# Designing a minibinder against a TonB C-terminal domain-containing protein

The target is a TonB C-terminal domain-containing protein from Flavobacteriaceae.

Target sequence: MNKIILLYFMLLTTIAFAQDIEEINSELPRTEENVDIPFAVVENPPIYEGCQELNGNIAKKNCFSKLIAKHVSKKFNINISDSLGLPSGRIKINTMFKVNKKGEIADVRARAPHPKLEEEAIRVIQLIPKMYAPAMHRGRPVATNYSFPIVFNVVGTMTPTDTIANKKPIIKKEK

Starting binder: MEDILLKDLSEEEVEKIKNEVFEDEELKEYFDDLYDLYYDAGESIISLIDQVFAMKNGGPVVYLN

The two are predicted to dock like this:
Amino acid sequence: MNKIILLYFMLLTTIAFAQDIEEINSELPRTEENVDIPFAVVENPPIYEGCQELNGNIAKKNCFSKLIAKHVSKKFNINISDSLGLPSGRIKINTMFKVNKKGEIADVRARAPHPKLEEEAIRVIQLIPKMYAPAMHRGRPVATNYSFPIVFNVVGTMTPTDTIANKKPIIKKEK
Amino acid sequence: MEDILLKDLSEEEVEKIKNEVFEDEELKEYFDDLYDLYYDAGESIISLIDQVFAMKNGGPVVYLN
């Protein structure tokens, strides 16, 4: 058998395998260009204004989450819950939003026991200012998604003694 | 490989994946809490799973009172 023919056949087999691999890759969405990456796993998180001088991505992620919590705690009007006929007890609002490739808040969603709570959560999250920088992944700006619950208690009819001047902090584990 | 979108999975497939991935009942509850949000947002099953694991490691909870 001619050695040249055998080499040619082996080269054709190798090309076919490489071609199959590339076709599979080209048919799949590229993680680097077209995928929203969860905040928890993104290579470089979005940088909330005021977090830019912190050293390292863990510190920046923690700062981001703290400033989100601070913003929501400041802006959320908990008094709307008083007029909604909610049962007493723990209320949980699940939220999600994106930080786009420009560092802007987008695609805000919420799920709550009452649509007015959903509307208020969305309103508050939409007030979050543009990030200092967007998330980066493999050297490119990427969109990220971020989710967190908002938790508060609706008090029913209570005796005043439950909450008098010596009350202790009432931070309970989330159910 | 890009992840399978939640909209492309049946409820039975989602339940099976949830139970195969998570042993902790608290994480399964968080998965259930976020499912509709992630489904409506057009997210993948992996995006949801990654977020649920992030909550295990002290993910953000905002307490108002």

All structures and binding effects here are computed predictions, not measurements.

## Step 1: L37K

Problem: In the starting binder, the first incumbent, helix 2 residue Leu37 rests against target Asn94, Thr95 and Arg109 through Arg111. What does lysine do there?

Solution: The mutation is predicted to be harmful. Lys37 finds no stable partner, the binder moves, and its salt bridges to target Lys92 and Arg111 disappear. A positive charge probably suits this arginine-flanked patch poorly.

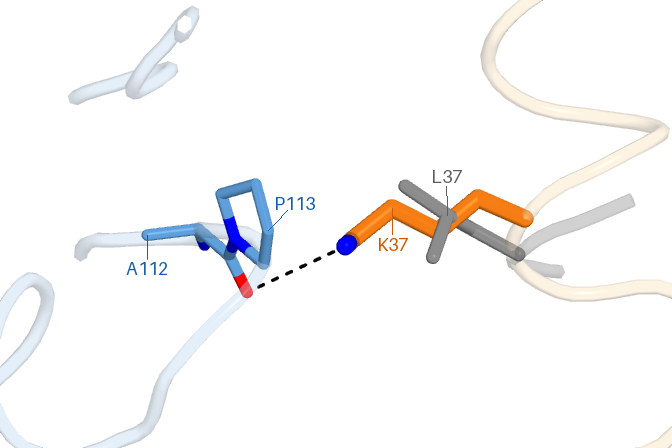
L37K near target Ala112 and Pro113, with the old side chain gray, the new one orange and target residues blue. Dashes in these pictures mark polar contacts in a single prediction; the text goes by what most predictions agree on, which may be fewer bonds.

## Step 2: E11K/L34I

Problem: Binder Glu11, in helix 1, has no consistent target contact, while Leu34, in helix 2, grazes target Asn94 and Ser147. How does changing both fare?

Solution: The pair gives a better predicted binder and becomes the incumbent. The binder repositions, with Ile34 settled against Asn94 and Lys11 still unengaged. Isoleucine may fit more snugly, but this step cannot separate the mutations.

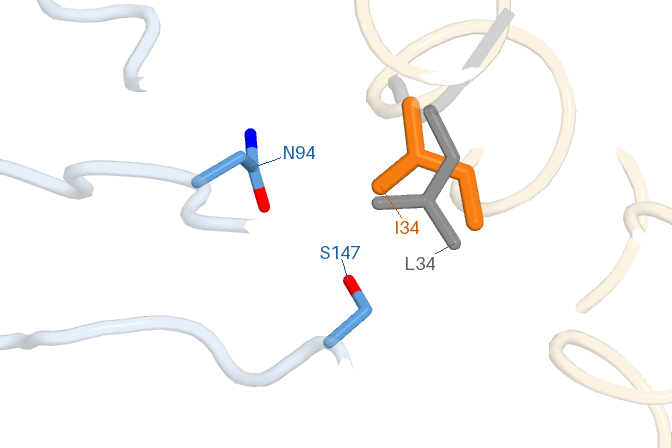
L34I with target Asn94 and Ser147.

## Step 3: A41I/E43S

Problem: Binder Ala41, in helix 2, touches target Met96 and Arg109 and hydrogen-bonds to Lys98 through its backbone. Loop residue Glu43 contacts target Met96, Lys98 and Asn145. What follows from enlarging one and shortening the other?

Solution: The calculation strongly disfavors the pair. In an altered pose, Ile41 keeps only Met96, Ser43 disengages, and binder Asp40 loses its backbone bond to Arg109. Crowding at 41 or lost reach at 43 could be responsible.

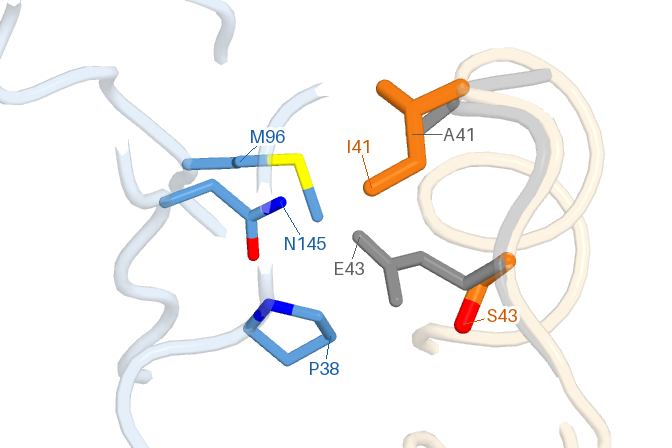
A41I/E43S with target Pro38, Met96 and Asn145.

## Step 4: E43G

Problem: Binder Glu43 lies against target Met96, salt-bridges Lys98 and hydrogen-bonds to Asn145, but sits near the like-charged target Asp36. What if its side chain goes?

Solution: The predicted effect is strongly negative. Gly43 holds none of these contacts, and the binder shifts. Lost packing and a more flexible loop probably outweigh any relief from repulsion.

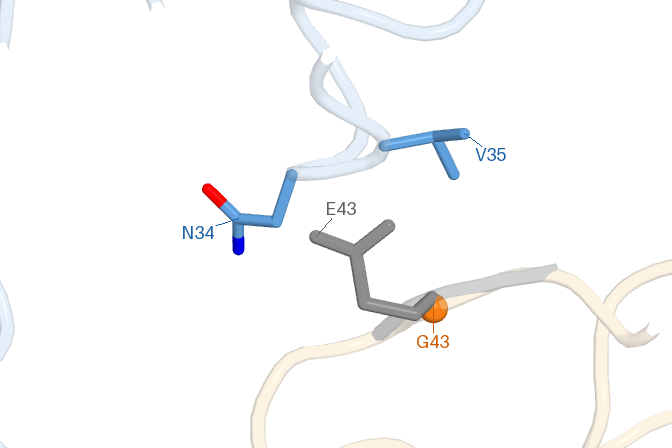
E43G near target Asn34 and Val35.

## Step 5: D50A

Problem: Binder Asp50, in helix 3, meets target Pro38 and Val41. How does alanine compare?

Solution: Alanine is predicted to be helpful and joins the incumbent. It retains Pro38, while binder Glu43 fits closer to target Asn145 and Tyr38 loses its hydrogen bond there. Removing a charge from a nonpolar patch is the likely benefit, along with alanine's preference for helices.

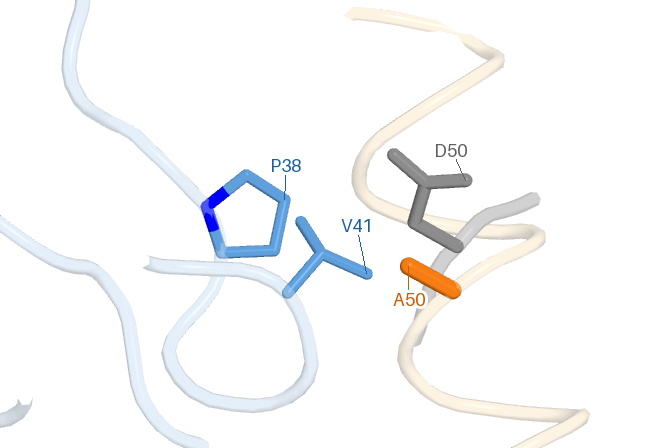
D50A with target Pro38 and Val41.

## Step 6: Y30V

Problem: Binder Tyr30, in helix 2, only brushes target Asn94, Ser147 and Pro149. Can valine replace it?

Solution: The variant is a much poorer predicted binder. Val30 stays out of contact, the pose changes, and binder Glu43, Ala50 and Gln51 lose packing. Tyrosine's light contacts hardly explain this; its ring may support the binder's fold.

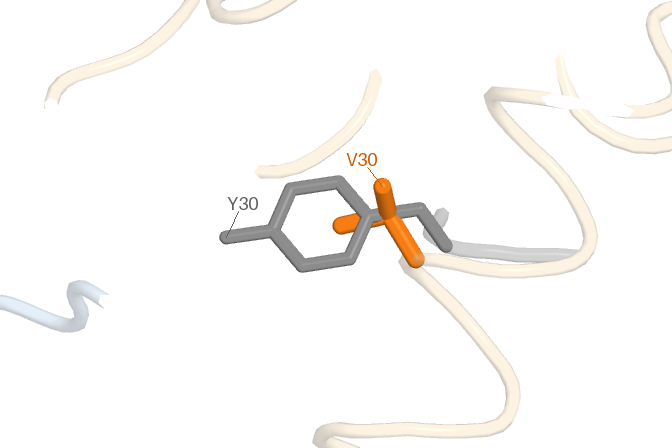
Y30V, with no target residue close enough to draw.

## Step 7: V62D/L64F

Problem: Binder Val62 and Leu64 sit on a strand whose backbone pairs with target Pro149 and Val151. Their side chains cover a nonpolar surface including target Ala69, Val72, Phe76, Phe148, Ile150 and Phe152. What do aspartate and phenylalanine do?

Solution: Together they are predicted to be very harmful. The strand pairing is lost as the binder moves, leaving Asp62 without a partner and Phe64 against target Arg90. The cost of burying aspartate is a plausible cause, though phenylalanine's bulk may contribute.

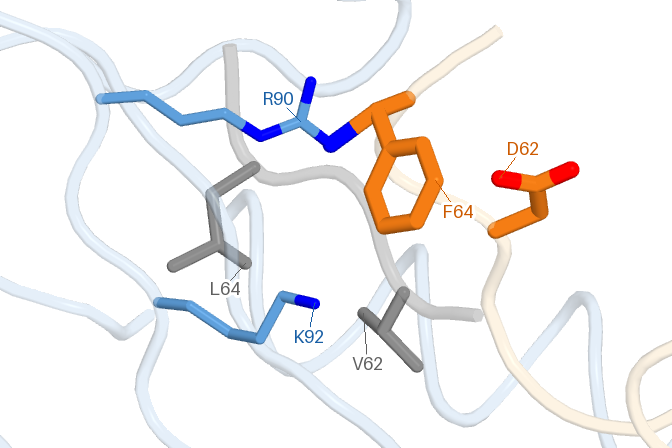
V62D/L64F with target Arg90 and Lys92.

## Step 8: I34L

Problem: Binder Ile34 sits against target Asn94. What happens if leucine returns while Lys11 stays?

Solution: The reversal is disfavored by the calculation. Leu34 again only skims Asn94 and Ser147, and a regained salt bridge from binder Asp36 to target Arg111 does not compensate. This isolates a preference for isoleucine, probably for its branching near the backbone.

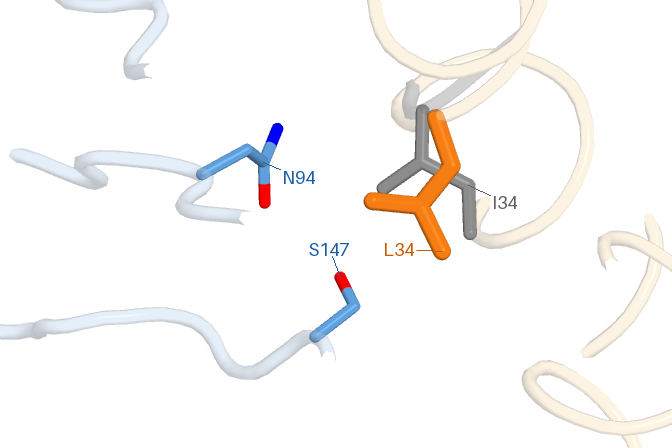
I34L with target Asn94 and Ser147.

## Step 9: E43K

Problem: Binder Glu43 contacts target Met96 and Asn145, between oppositely charged target residues Lys98 and Asp36. What does reversing its charge do?

Solution: The swap is predicted to be harmless, with no clear gain, so Glu43 stays. Lys43 preserves the packing and forms a salt bridge with Asp36 instead. Set beside glycine, this suggests that length matters more than the sign of the charge.

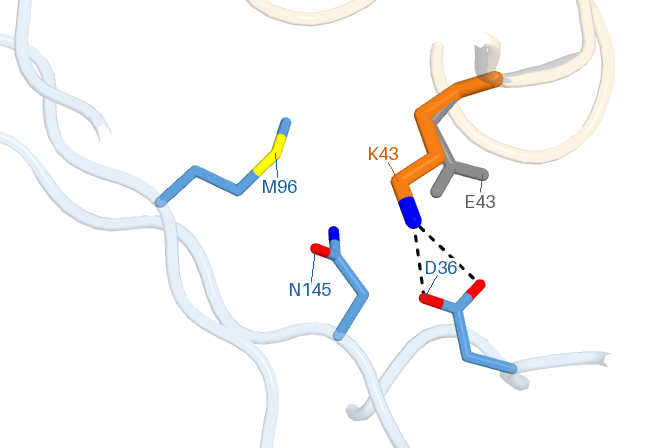
E43K with target Asp36, Met96 and Asn145.

## Step 10: M1T

Problem: Binder Met1, in the terminal loop, has no lasting target contact. Does threonine matter?

Solution: The predicted effect is neutral, and the incumbent stands. Thr1 is equally unengaged, as might be expected of a loose chain end.

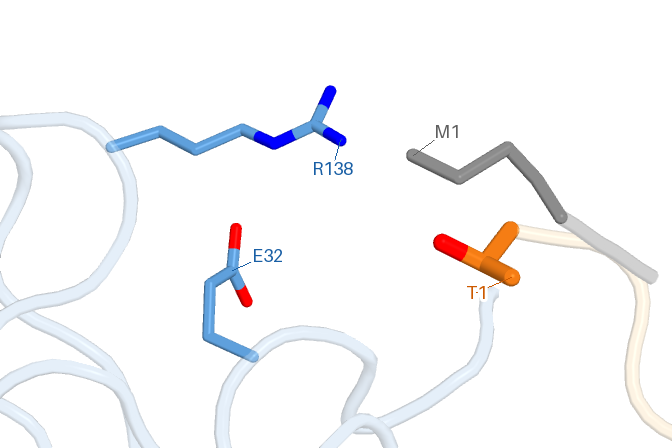
M1T near target Glu32 and Arg138.

## Step 11: Y63F

Problem: Binder strand residue Tyr63 leans on target Val151. What does removing its hydroxyl do?

Solution: The calculation favors neither version, so tyrosine remains. Phe63 keeps the Val151 contact, suggesting the hydroxyl is dispensable. Binder Ser47 loses its hydrogen bond to target Asn145, and Asn65 loosens, without evident net cost.

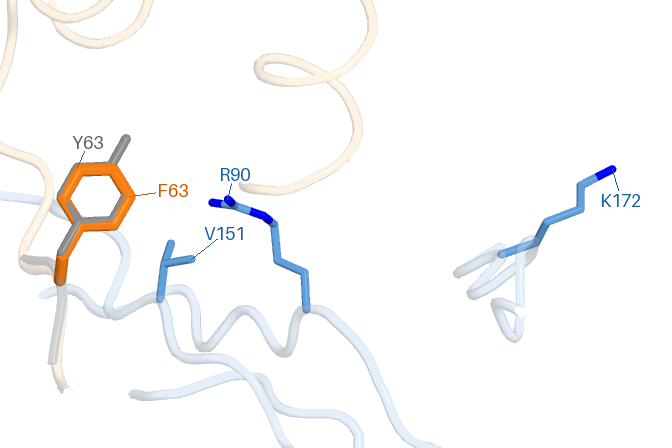
Y63F with target Arg90, Val151 and Lys172.

## Step 12: S47F

Problem: Binder Ser47, in helix 3, hydrogen-bonds to target Asn145. How does an aromatic ring fare here?

Solution: Phenylalanine is strongly disfavored by the calculation. It reaches target Asp36, Ile37 and Pro38, but binder Glu43 loses its packing against Asn145. Since steps 9 and 11 tolerate losing serine's hydrogen bond, bulk is the likelier problem.

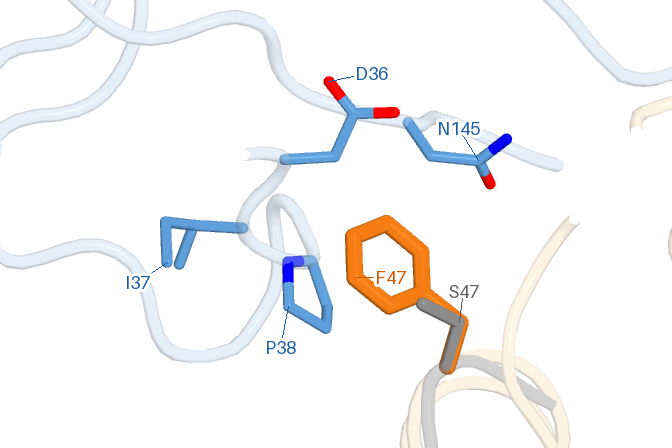
S47F with target Asp36, Ile37, Pro38 and Asn145.

## Step 13: N65Q

Problem: The binder's C-terminal Asn65 touches target Ile78 and Phe152 and hydrogen-bonds to the Asn153 backbone. What does a longer amide do?

Solution: Predicted binding is essentially unchanged, and Asn65 is kept. Gln65 merely grazes Ile78, while binder Asp36 regains its salt bridge with target Arg111. Either the terminal contacts matter little or the changes offset each other.

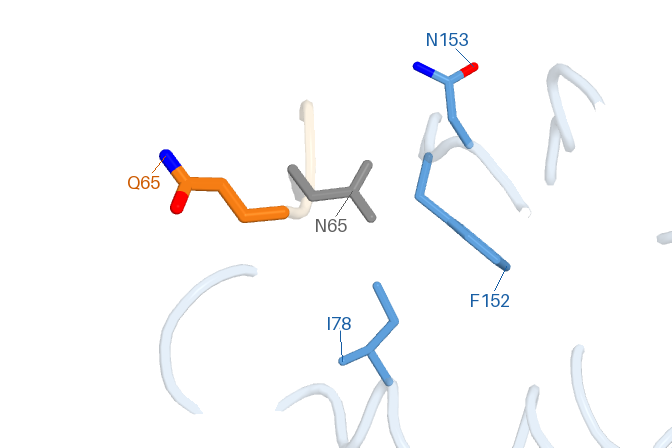
N65Q with target Ile78, Phe152 and Asn153.

## Step 14: V21L

Problem: Binder Val21, in helix 1, has no regular target partner. What does leucine change?

Solution: The result is a better predicted binder and the new incumbent. Leu21 does not engage the target either, so contacts offer no explanation. It may stabilize the helix or fill the binder's core better.

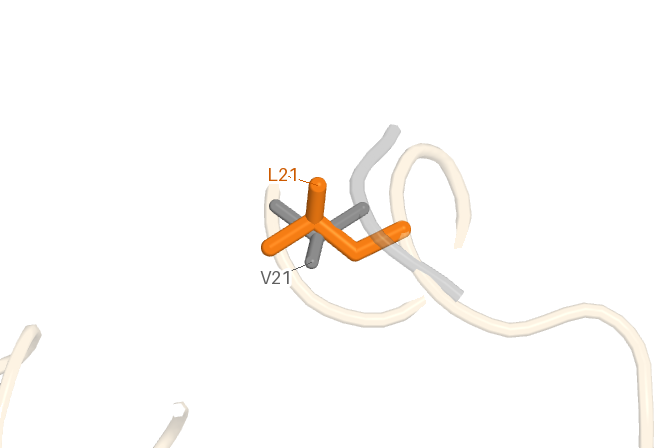
V21L, with no target residue close enough to draw.

## Step 15: G59H

Problem: Binder Gly59, in the loop before the strand, makes no persistent target contact. What does adding histidine do?

Solution: The predicted effect is positive, and the mutation is carried forward. As the binder adjusts, His59 lies against target Tyr146 and hydrogen-bonds to the Ser147 backbone. A polar ring plausibly suits a spot offering both an aromatic neighbor and a backbone partner.

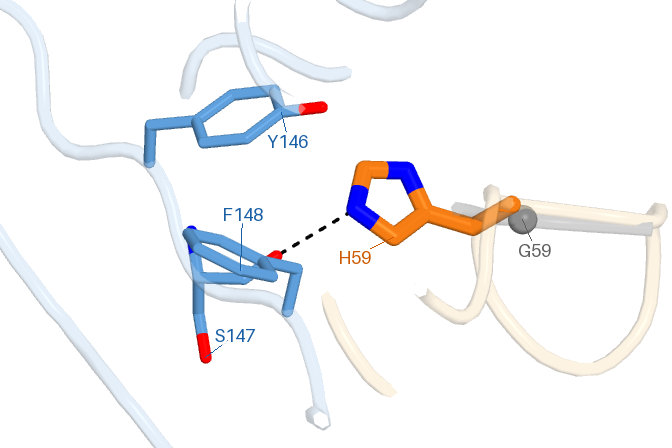
G59H with target Tyr146, Ser147 and Phe148.

## Step 16: H59N/Y63K

Problem: Binder His59 engages target Tyr146 and Ser147, and Tyr63 covers target Val151. How does replacing both rings fare?

Solution: The pair is predicted to be harmful and is dropped. The binder shifts and Asn59 keeps only glancing contacts, although Lys63 still reaches Val151. Losing histidine's interactions may explain it, but neither mutation is tested alone.

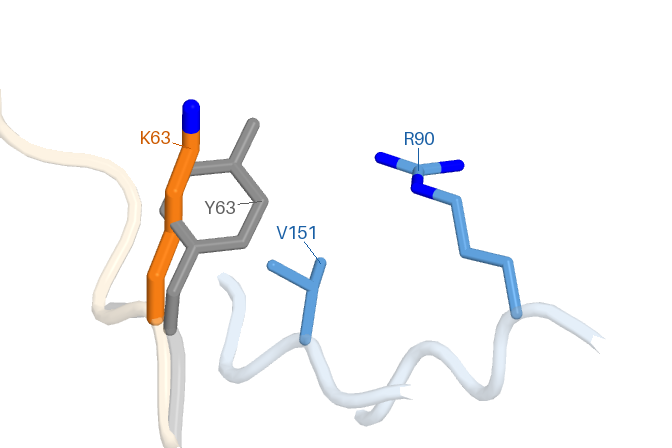
Y63K with target Arg90 and Val151.

## The resulting design

The best design carries E11K/V21L/L34I/D50A/G59H. It is a much better predicted binder than the start, with a confidently modelled interface.

Final binder: MEDILLKDLSKEEVEKIKNELFEDEELKEYFDDIYDLYYDAGESIISLIAQVFAMKNGHPVVYLN

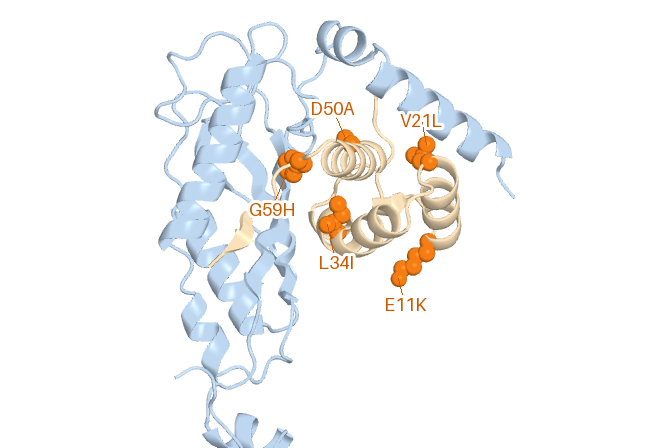
The final complex, with the target pale blue, the binder pale orange and the side chains that differ from the start as orange spheres.

## What this target wants

The predictions favor a binder strand paired with target Pro149 and Val151, with aliphatic residues at binder positions 62 and 64 covering the adjoining nonpolar surface. Position 63 accepts tyrosine or phenylalanine, and histidine at 59 extends the interface to target Tyr146 and Ser147.

On helix 2, they favor isoleucine at 34 against target Asn94 and leucine at 37 against Asn94, Thr95 and Arg109 through Arg111. Position 43 needs a long side chain reaching target Met96 and Asn145, and either glutamate or lysine serves. In helix 3, small residues do best: serine at 47 and alanine at 50. Tyr30 and Leu21 are preferred despite little or no target contact, while positions 1 and 65 tolerate the changes tried.

The calculations advise against lysine at 37, valine at 30, glycine at 43 and a bulky ring at 47. A41I/E43S, V62D/L64F and H59N/Y63K are also disfavored, though only as pairs.